# Shaping a minibinder for a Rhizobium DUF982 protein

Our target was a DUF982 domain-containing protein from Rhizobium, or possibly one domain of it. The site was a mostly helical surface, rich in aromatic residues and methionines, bordered by a short loop.

The target sequence: MGSVINVGFSLIWETPVVIHKGDFCTRAIDGPREALRYLQRDFGRRSGQLYWSAVYSCMMALRYRSAPELARKYFIIACGSARIDVD

Our starting point, a 92-residue minibinder: NISFDSLSEEKKSLIKFIRSNKLIKDGLKELFGSKESLKKLIKEGKKEVVMEKLLEFIKKHPEETKKLGLKMGQAFGMLMDNPEAIDLIDFN

Folding the sequences together gives this model.
Amino acid sequence: MGSVINVGFSLIWETPVVIHKGDFCTRAIDGPREALRYLQRDFGRRSGQLYWSAVYSCMMALRYRSAPELARKYFIIACGSARIDVD
Amino acid sequence: NISFDSLSEEKKSLIKFIRSNKLIKDGLKELFGSKESLKKLIKEGKKEVVMEKLLEFIKKHPEETKKLGLKMGQAFGMLMDNPEAIDLIDFN
């Protein structure tokens, strides 16, 4: 007998994405859940295929608890396309 | 008034992807009811509501949405950016 426990959307990246404004860190995004929230609420330009690839890849990472580094990659690319300075 | 033939090749490919996938068309109807309702949400700037519904659909249809992959998100995003293209989709 086995059981499956669904813990929801707690996936975390090994290396956060750090968002800068000039010399200041304004935010550290530590996983697809926080990234998705940032994309939906704080992202100025919410359009374009790079933006939507980041949104959907974060959703898929959260739902399947898999490929979190792919979501991180798309998140960084979306930030770059919007001229958001990240590490 | 938008013509399929006037779309970029990328947009054409995504429209064809949607047209060939009954799950996506059924999902759009289930989530939004009608083309007019979806277009209204987008034009009113309620993209956050639309994205929340997309997440609920992914949760409801996990194996199907996993199989469709990132192209589902690209197709959905294309409709969000180009709401008049919704008229080229055959869902009711």

Every structure and binding outcome here was a prediction, with no affinity measurement behind it.

Initially, the binder's fourth helix laid M51, L54, L55 and I58 along a target stretch including W52, Y56 and M59. Its fifth helix met target Y64, and its sixth reached from target Y74 to the loop at S47 and G48. Each mutant was built on the best design so far, our working design.

## K47Q/L70F/G73D

K47Q/L70F/G73D yielded a binder predicted to grip less firmly than the starting design. Binder K47 had grazed target R46, L70 had rested against target Y56, S57 and Y74, and G73 had lain near target W52 and Y56. The mutant could not be placed reliably. Added bulk or charge beside those rings may have interfered.

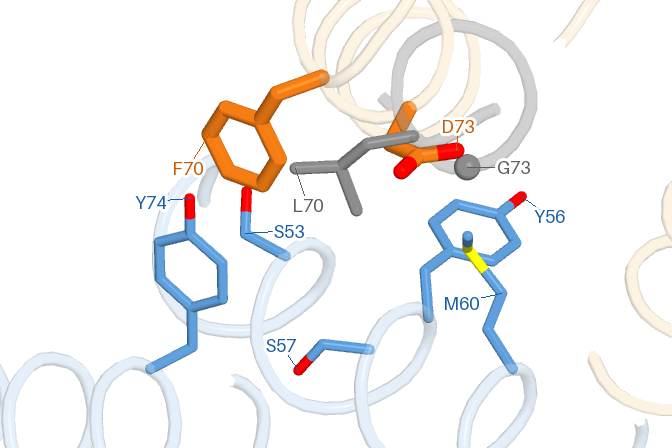
L70F and G73D near target S53, Y56, S57, M60 and Y74, with old side chains gray, new ones orange and target residues blue. Each close-up shows one of several predicted models, with close polar atoms joined by dashes; only those that persist from model to model count as bonds in the text.

## D5E/K60N

With D5E/K60N in place, the binder was predicted to outperform the working design. Neither position touched the target consistently, before or after, so contacts did not explain the gain. We carried both swaps forward.

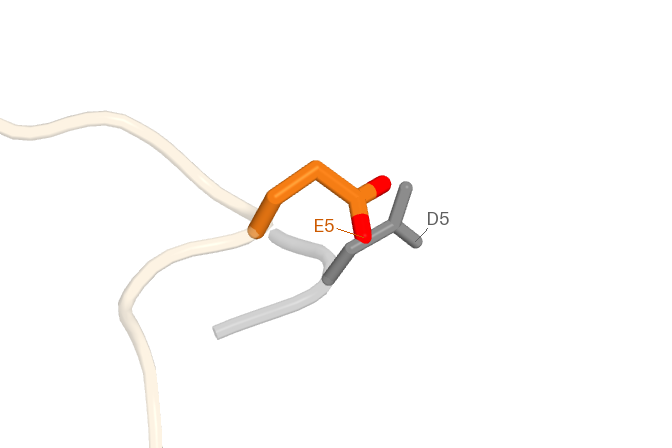
D5E, with no target residue close enough to draw.

## L14R/L54A/M72F

Bearing L14R/L54A/M72F, the binder was expected to bind less strongly. Binder L14 had brushed target Q49, L54 had covered target Y56 and M59, and M72 had also met that tyrosine. No dependable complex emerged. Alanine plausibly left a hydrophobic gap, although the three swaps were never separated.

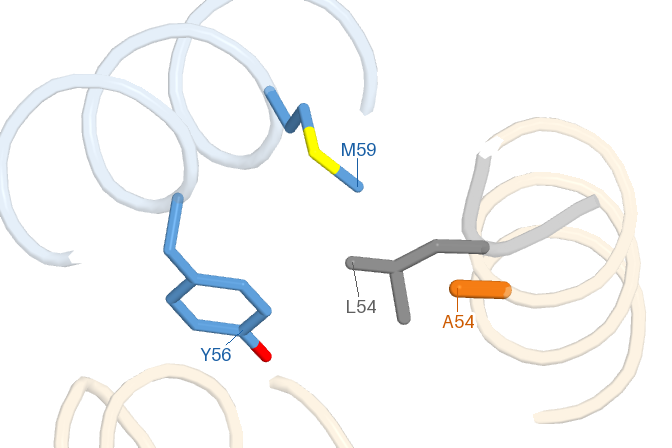
L54A beside target Y56 and M59.

## G69V/Q74M

For G69V/Q74M, the predicted effect on binding was strongly unfavorable. The binder's loop residue G69 had skimmed target Y56, and Q74 had skimmed target S53; afterward, the binding arrangement was uncertain. Glycine permits turns that branched valine resists, so the loop may have been strained.

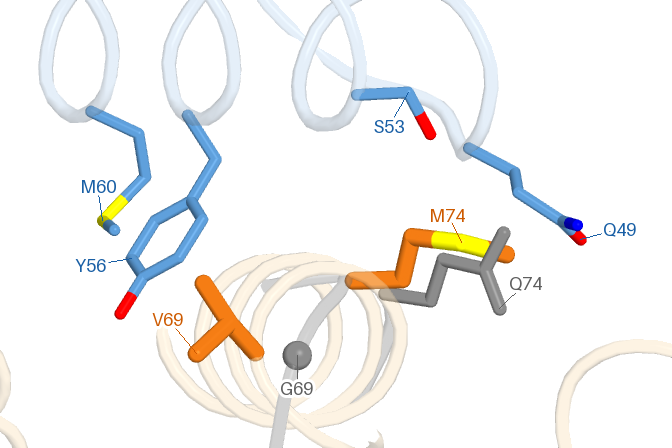
G69V and Q74M near target Q49, S53, Y56 and M60.

## K47D/L55A/M80F

K47D/L55A/M80F gave a firmer predicted grip and became the working design. Binder K47 had offered a like charge to target R46, whereas aspartate formed a salt bridge with it and leaned on target W52. Binder A55 still met target M59, and F80 still met target W52.

Elsewhere, binder V50 joined that tryptophan, and a hydrogen bond to target Y64 came from the binder's I58 backbone, replacing those from P62 and T65. The charge reversal was an appealing explanation, but it was not isolated.

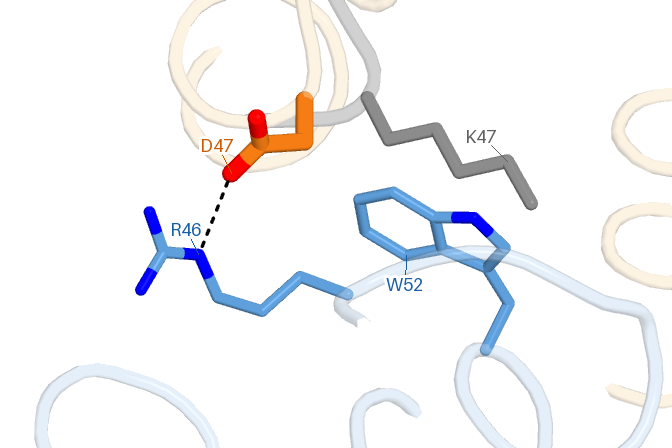
K47D beside target R46 and W52, with the old binder laid onto the new pose.

## M51L/L70T

With M51L/L70T, the binder fell far behind the working design in predicted binding. At binder position 51, leucine kept target Q40 and W52 but lost V55 and M59. At position 70, threonine kept target Y56 and Y74 but lost S57 and the target's own L70. The salt bridge also disappeared. Both replacements apparently lacked the necessary reach.

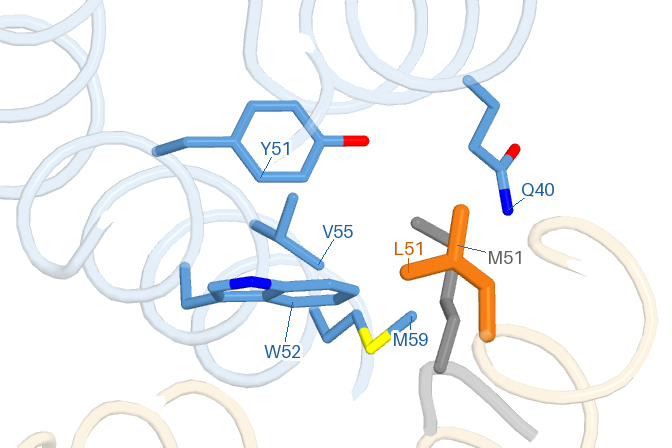
M51L among target Q40, Y51, W52, V55 and M59.

## L54R/F76Y

Carrying L54R/F76Y, the binder was predicted to bind much less strongly. Binder L54 and F76 had both pressed against target Y56, with the leucine also covering target M59. The model found no convincing fit for the mutant. Burying a charge or a hydroxyl on that oily patch was probably costly.

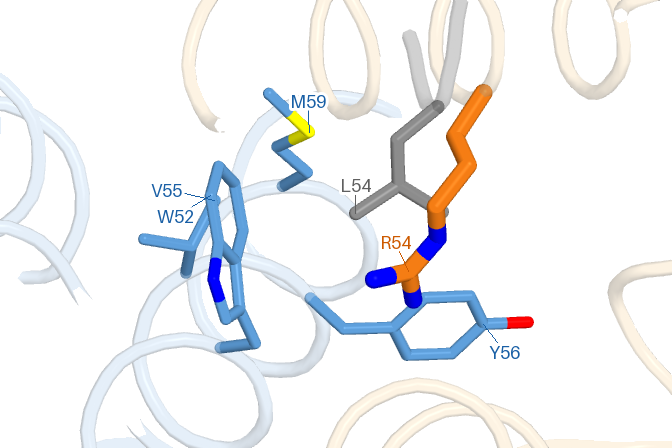
L54R near target W52, V55, Y56 and M59, with the mutant laid onto the earlier design's pose.

## E10K/G77Y/F80L

The computed effect of E10K/G77Y/F80L on binding was sharply negative. Binder E10 had hydrogen-bonded to target Q49, G77 had sat near target Q49 and W52, and F80 had leaned on that tryptophan. The new placement was unresolved, perhaps because tyrosine overfilled the glycine's space.

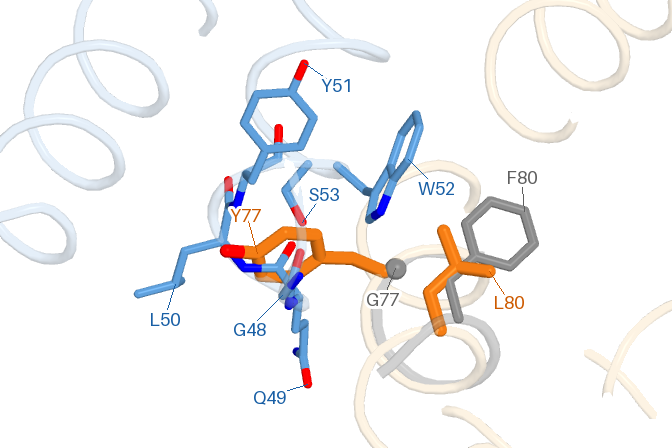
G77Y and F80L near target G48, Q49, Y51 and W52, with the mutant laid onto the earlier design's pose.

## D47T/L54W

D47T/L54W produced a far looser predicted grip. Threonine at binder position 47 kept target W52 but gave up R46 and the salt bridge. Tryptophan at position 54 hydrogen-bonded to target Y56 but left M59, while binder M51 lost target Q40 and V55. The large ring may have displaced the helix.

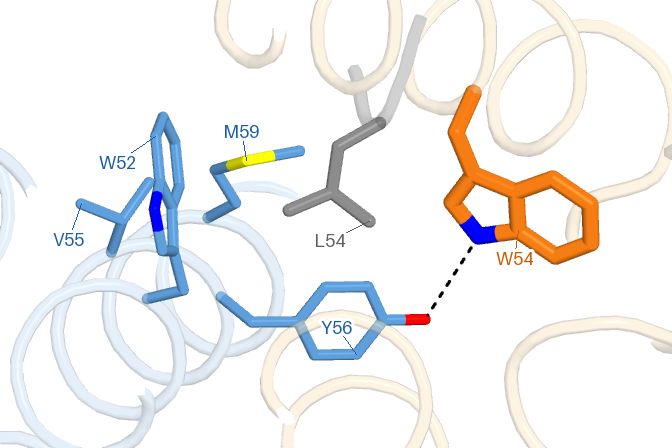
L54W beside target W52, V55, Y56 and M59.

## A55R/Q74L

With A55R/Q74L installed, the binder underperformed the working design in the prediction. Arginine still touched target M59, as alanine had. Binder Q74 had by now been hydrogen-bonding to target Y74, which leucine only grazed, and binder L70 slipped off target Y56. Either those losses or a charge beside methionine could have mattered.

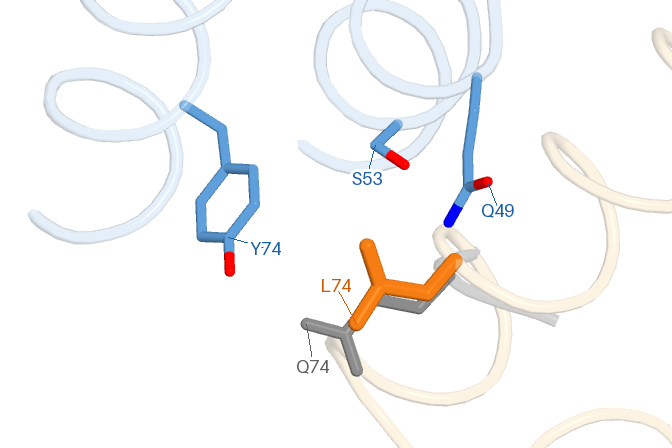
Q74L near target Q49, S53 and Y74.

## V50A/K59Q

Bearing V50A/K59Q, the binder had weaker predicted binding. Glutamine preserved the lysine's contact with target R63, but alanine could not hold target W52 as valine had. Binder D47 also left that ring, and binder L54 left target Y56. New backbone hydrogen bonds to the tyrosine seemingly failed to compensate.

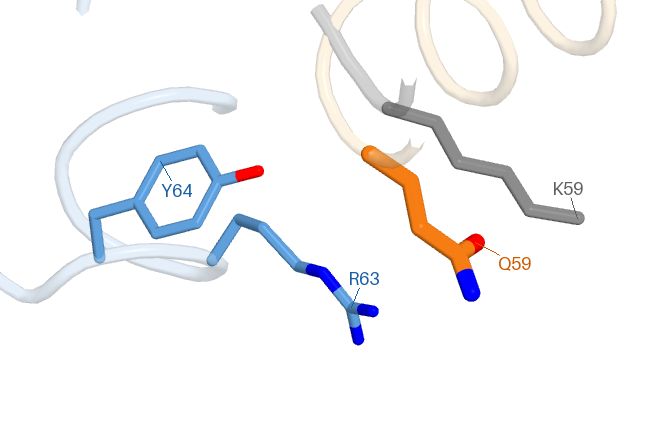
K59Q beside target R63 and Y64.

## Q74M/F80D

Q74M/F80D had a favorable predicted effect on binding, and we kept both swaps. Binder F80 had simply leaned on target W52. Aspartate stayed against that ring, reached target S47, and hydrogen-bonded to both the tryptophan and the target's G48 backbone. A carboxylate suits such NH donors, which plausibly explained the gain.

Meanwhile, binder M74 surrendered the hydrogen bond to target Y74, and binder D47 lost its salt bridge, so neither seemed essential. The return of Q74M also cast suspicion on its earlier partner, G69V.

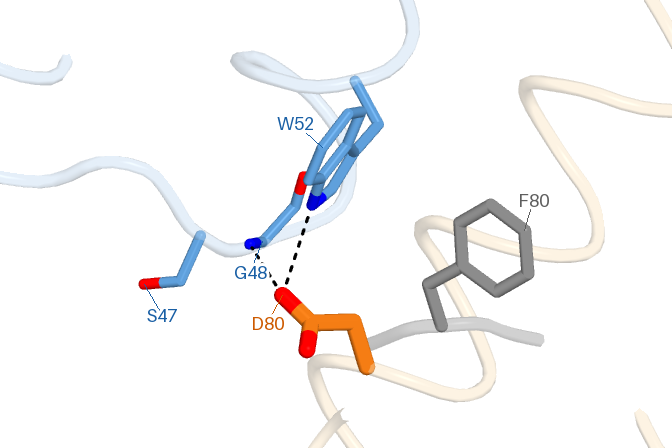
F80D beside target S47, G48 and W52.

## D47W/G69L/L70F

D47W/G69L/L70F left the binder with a much weaker predicted hold. Binder D47 had rested on target R46 and W52, G69 had lain near target Y56 and M60, and L70 had met target S57, M60 and Y74. No trustworthy arrangement remained. Every swap added volume, suggesting crowding.

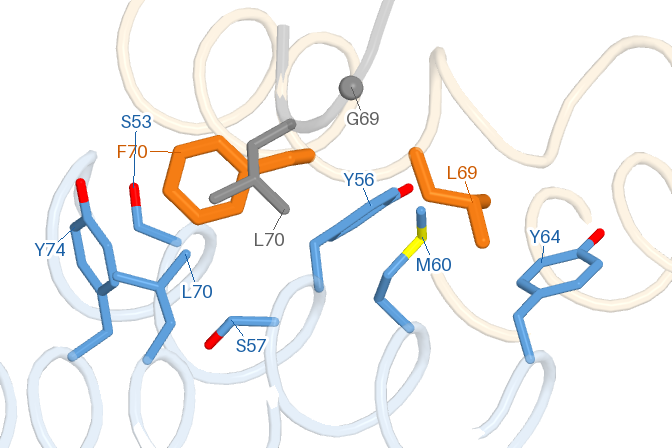
G69L and L70F near target S53, Y56, S57, M60, Y64 and Y74.

## D47M/K59R/G77A

With D47M/K59R/G77A, the binder was predicted to trail the working design badly, and its position became uncertain. Methionine removed the negative charge beside target R46, while arginine kept a positive one near target R63. Binder G77 had made a backbone-to-backbone hydrogen bond with target Q49, an approach that even a methyl group might obstruct.

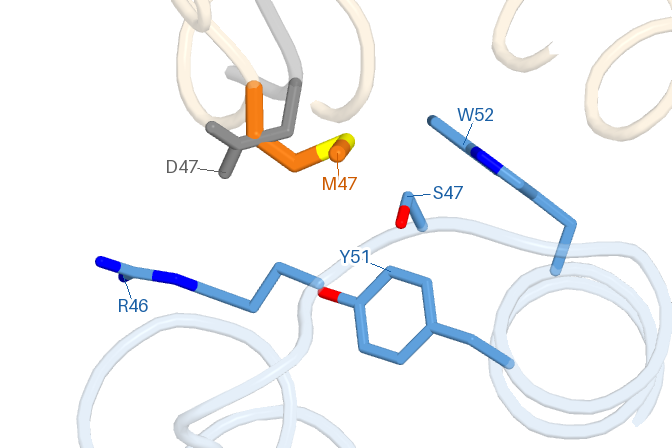
D47M near target R46, S47, Y51 and W52.

## P62E/G73S/F76Y

Carrying P62E/G73S/F76Y, the binder was expected to bind far less strongly. Glutamate lost proline's light touch on target Y64, and tyrosine stayed on target W52 as phenylalanine had. Serine pressed into target W52 and Y56, which glycine had only skimmed. Binder D47, L54 and A55 all shed contacts, as though the surfaces had been wedged apart.

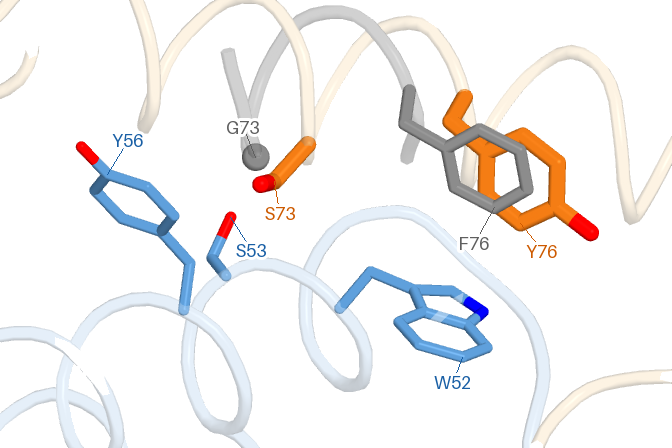
G73S and F76Y beside target W52, S53 and Y56.

## I58Y/T65L/L70V

For I58Y/T65L/L70V, the predicted effect on binding was severely unfavorable, with no reliable placement. Binder I58 had nestled among target Y56, M59, M60, R63 and Y64, while T65 and L70 had shared target M60. Tyrosine and leucine may have overfilled this region, while valine may have fallen short.

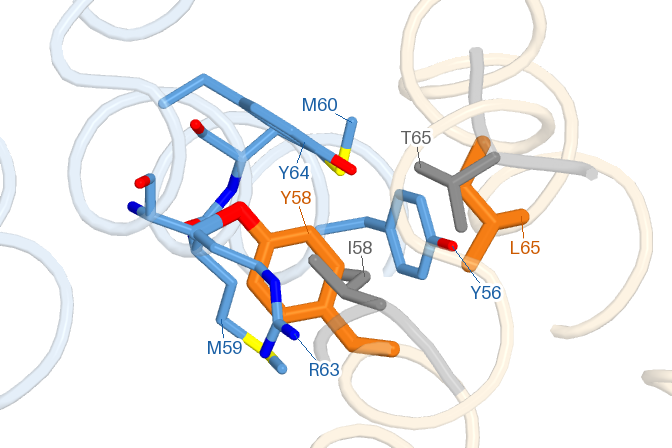
I58Y and T65L among target Y56, M59, M60, R63 and Y64.

## What this target wants

The best design overall was the Q74M/F80D mutant, carrying D5E/K47D/L55A/K60N/Q74M/M80D relative to the start. Its predicted binding was far better than the original's, with a confidently modelled interface.

The final sequence: NISFESLSEEKKSLIKFIRSNKLIKDGLKELFGSKESLKKLIKEGKDEVVMEKLAEFIKNHPEETKKLGLKMGMAFGMLDDNPEAIDLIDFN

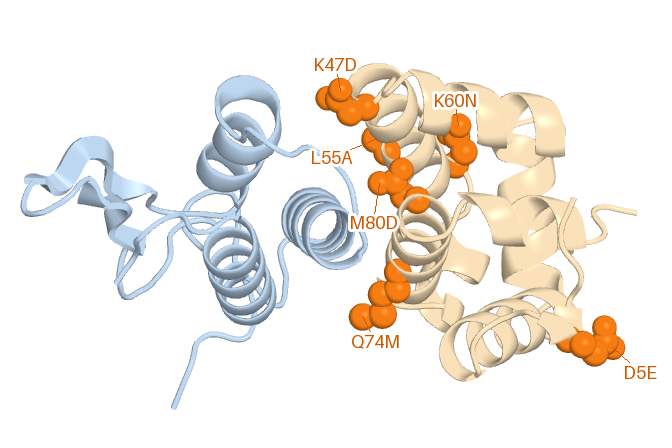
The final complex, with the target pale blue, the binder pale orange and side chains differing from the start as orange spheres.

Because swaps always came in groups, the lessons for individual positions remained inferences. The predictions favored a closely fitted hydrophobic core: binder V50 and F76 on target W52, a long, flexible M51 reaching target V55 and M59, and L54 and M72 on target Y56. Farther along, they favored aliphatic I58 and L70 around target M60, with the small T65 beside target Y64.

At the target's loop, they favored aspartates: binder D47 near target R46, and binder D80 accepting hydrogen bonds from target G48 and W52.

They argued against enlarging binder G69, G73 or G77, resizing L54 or L70, and adding a hydroxyl to F76. Overall, the predictions favored snug nonpolar side chains, glycine where space was tight, and acidic groups at the rim.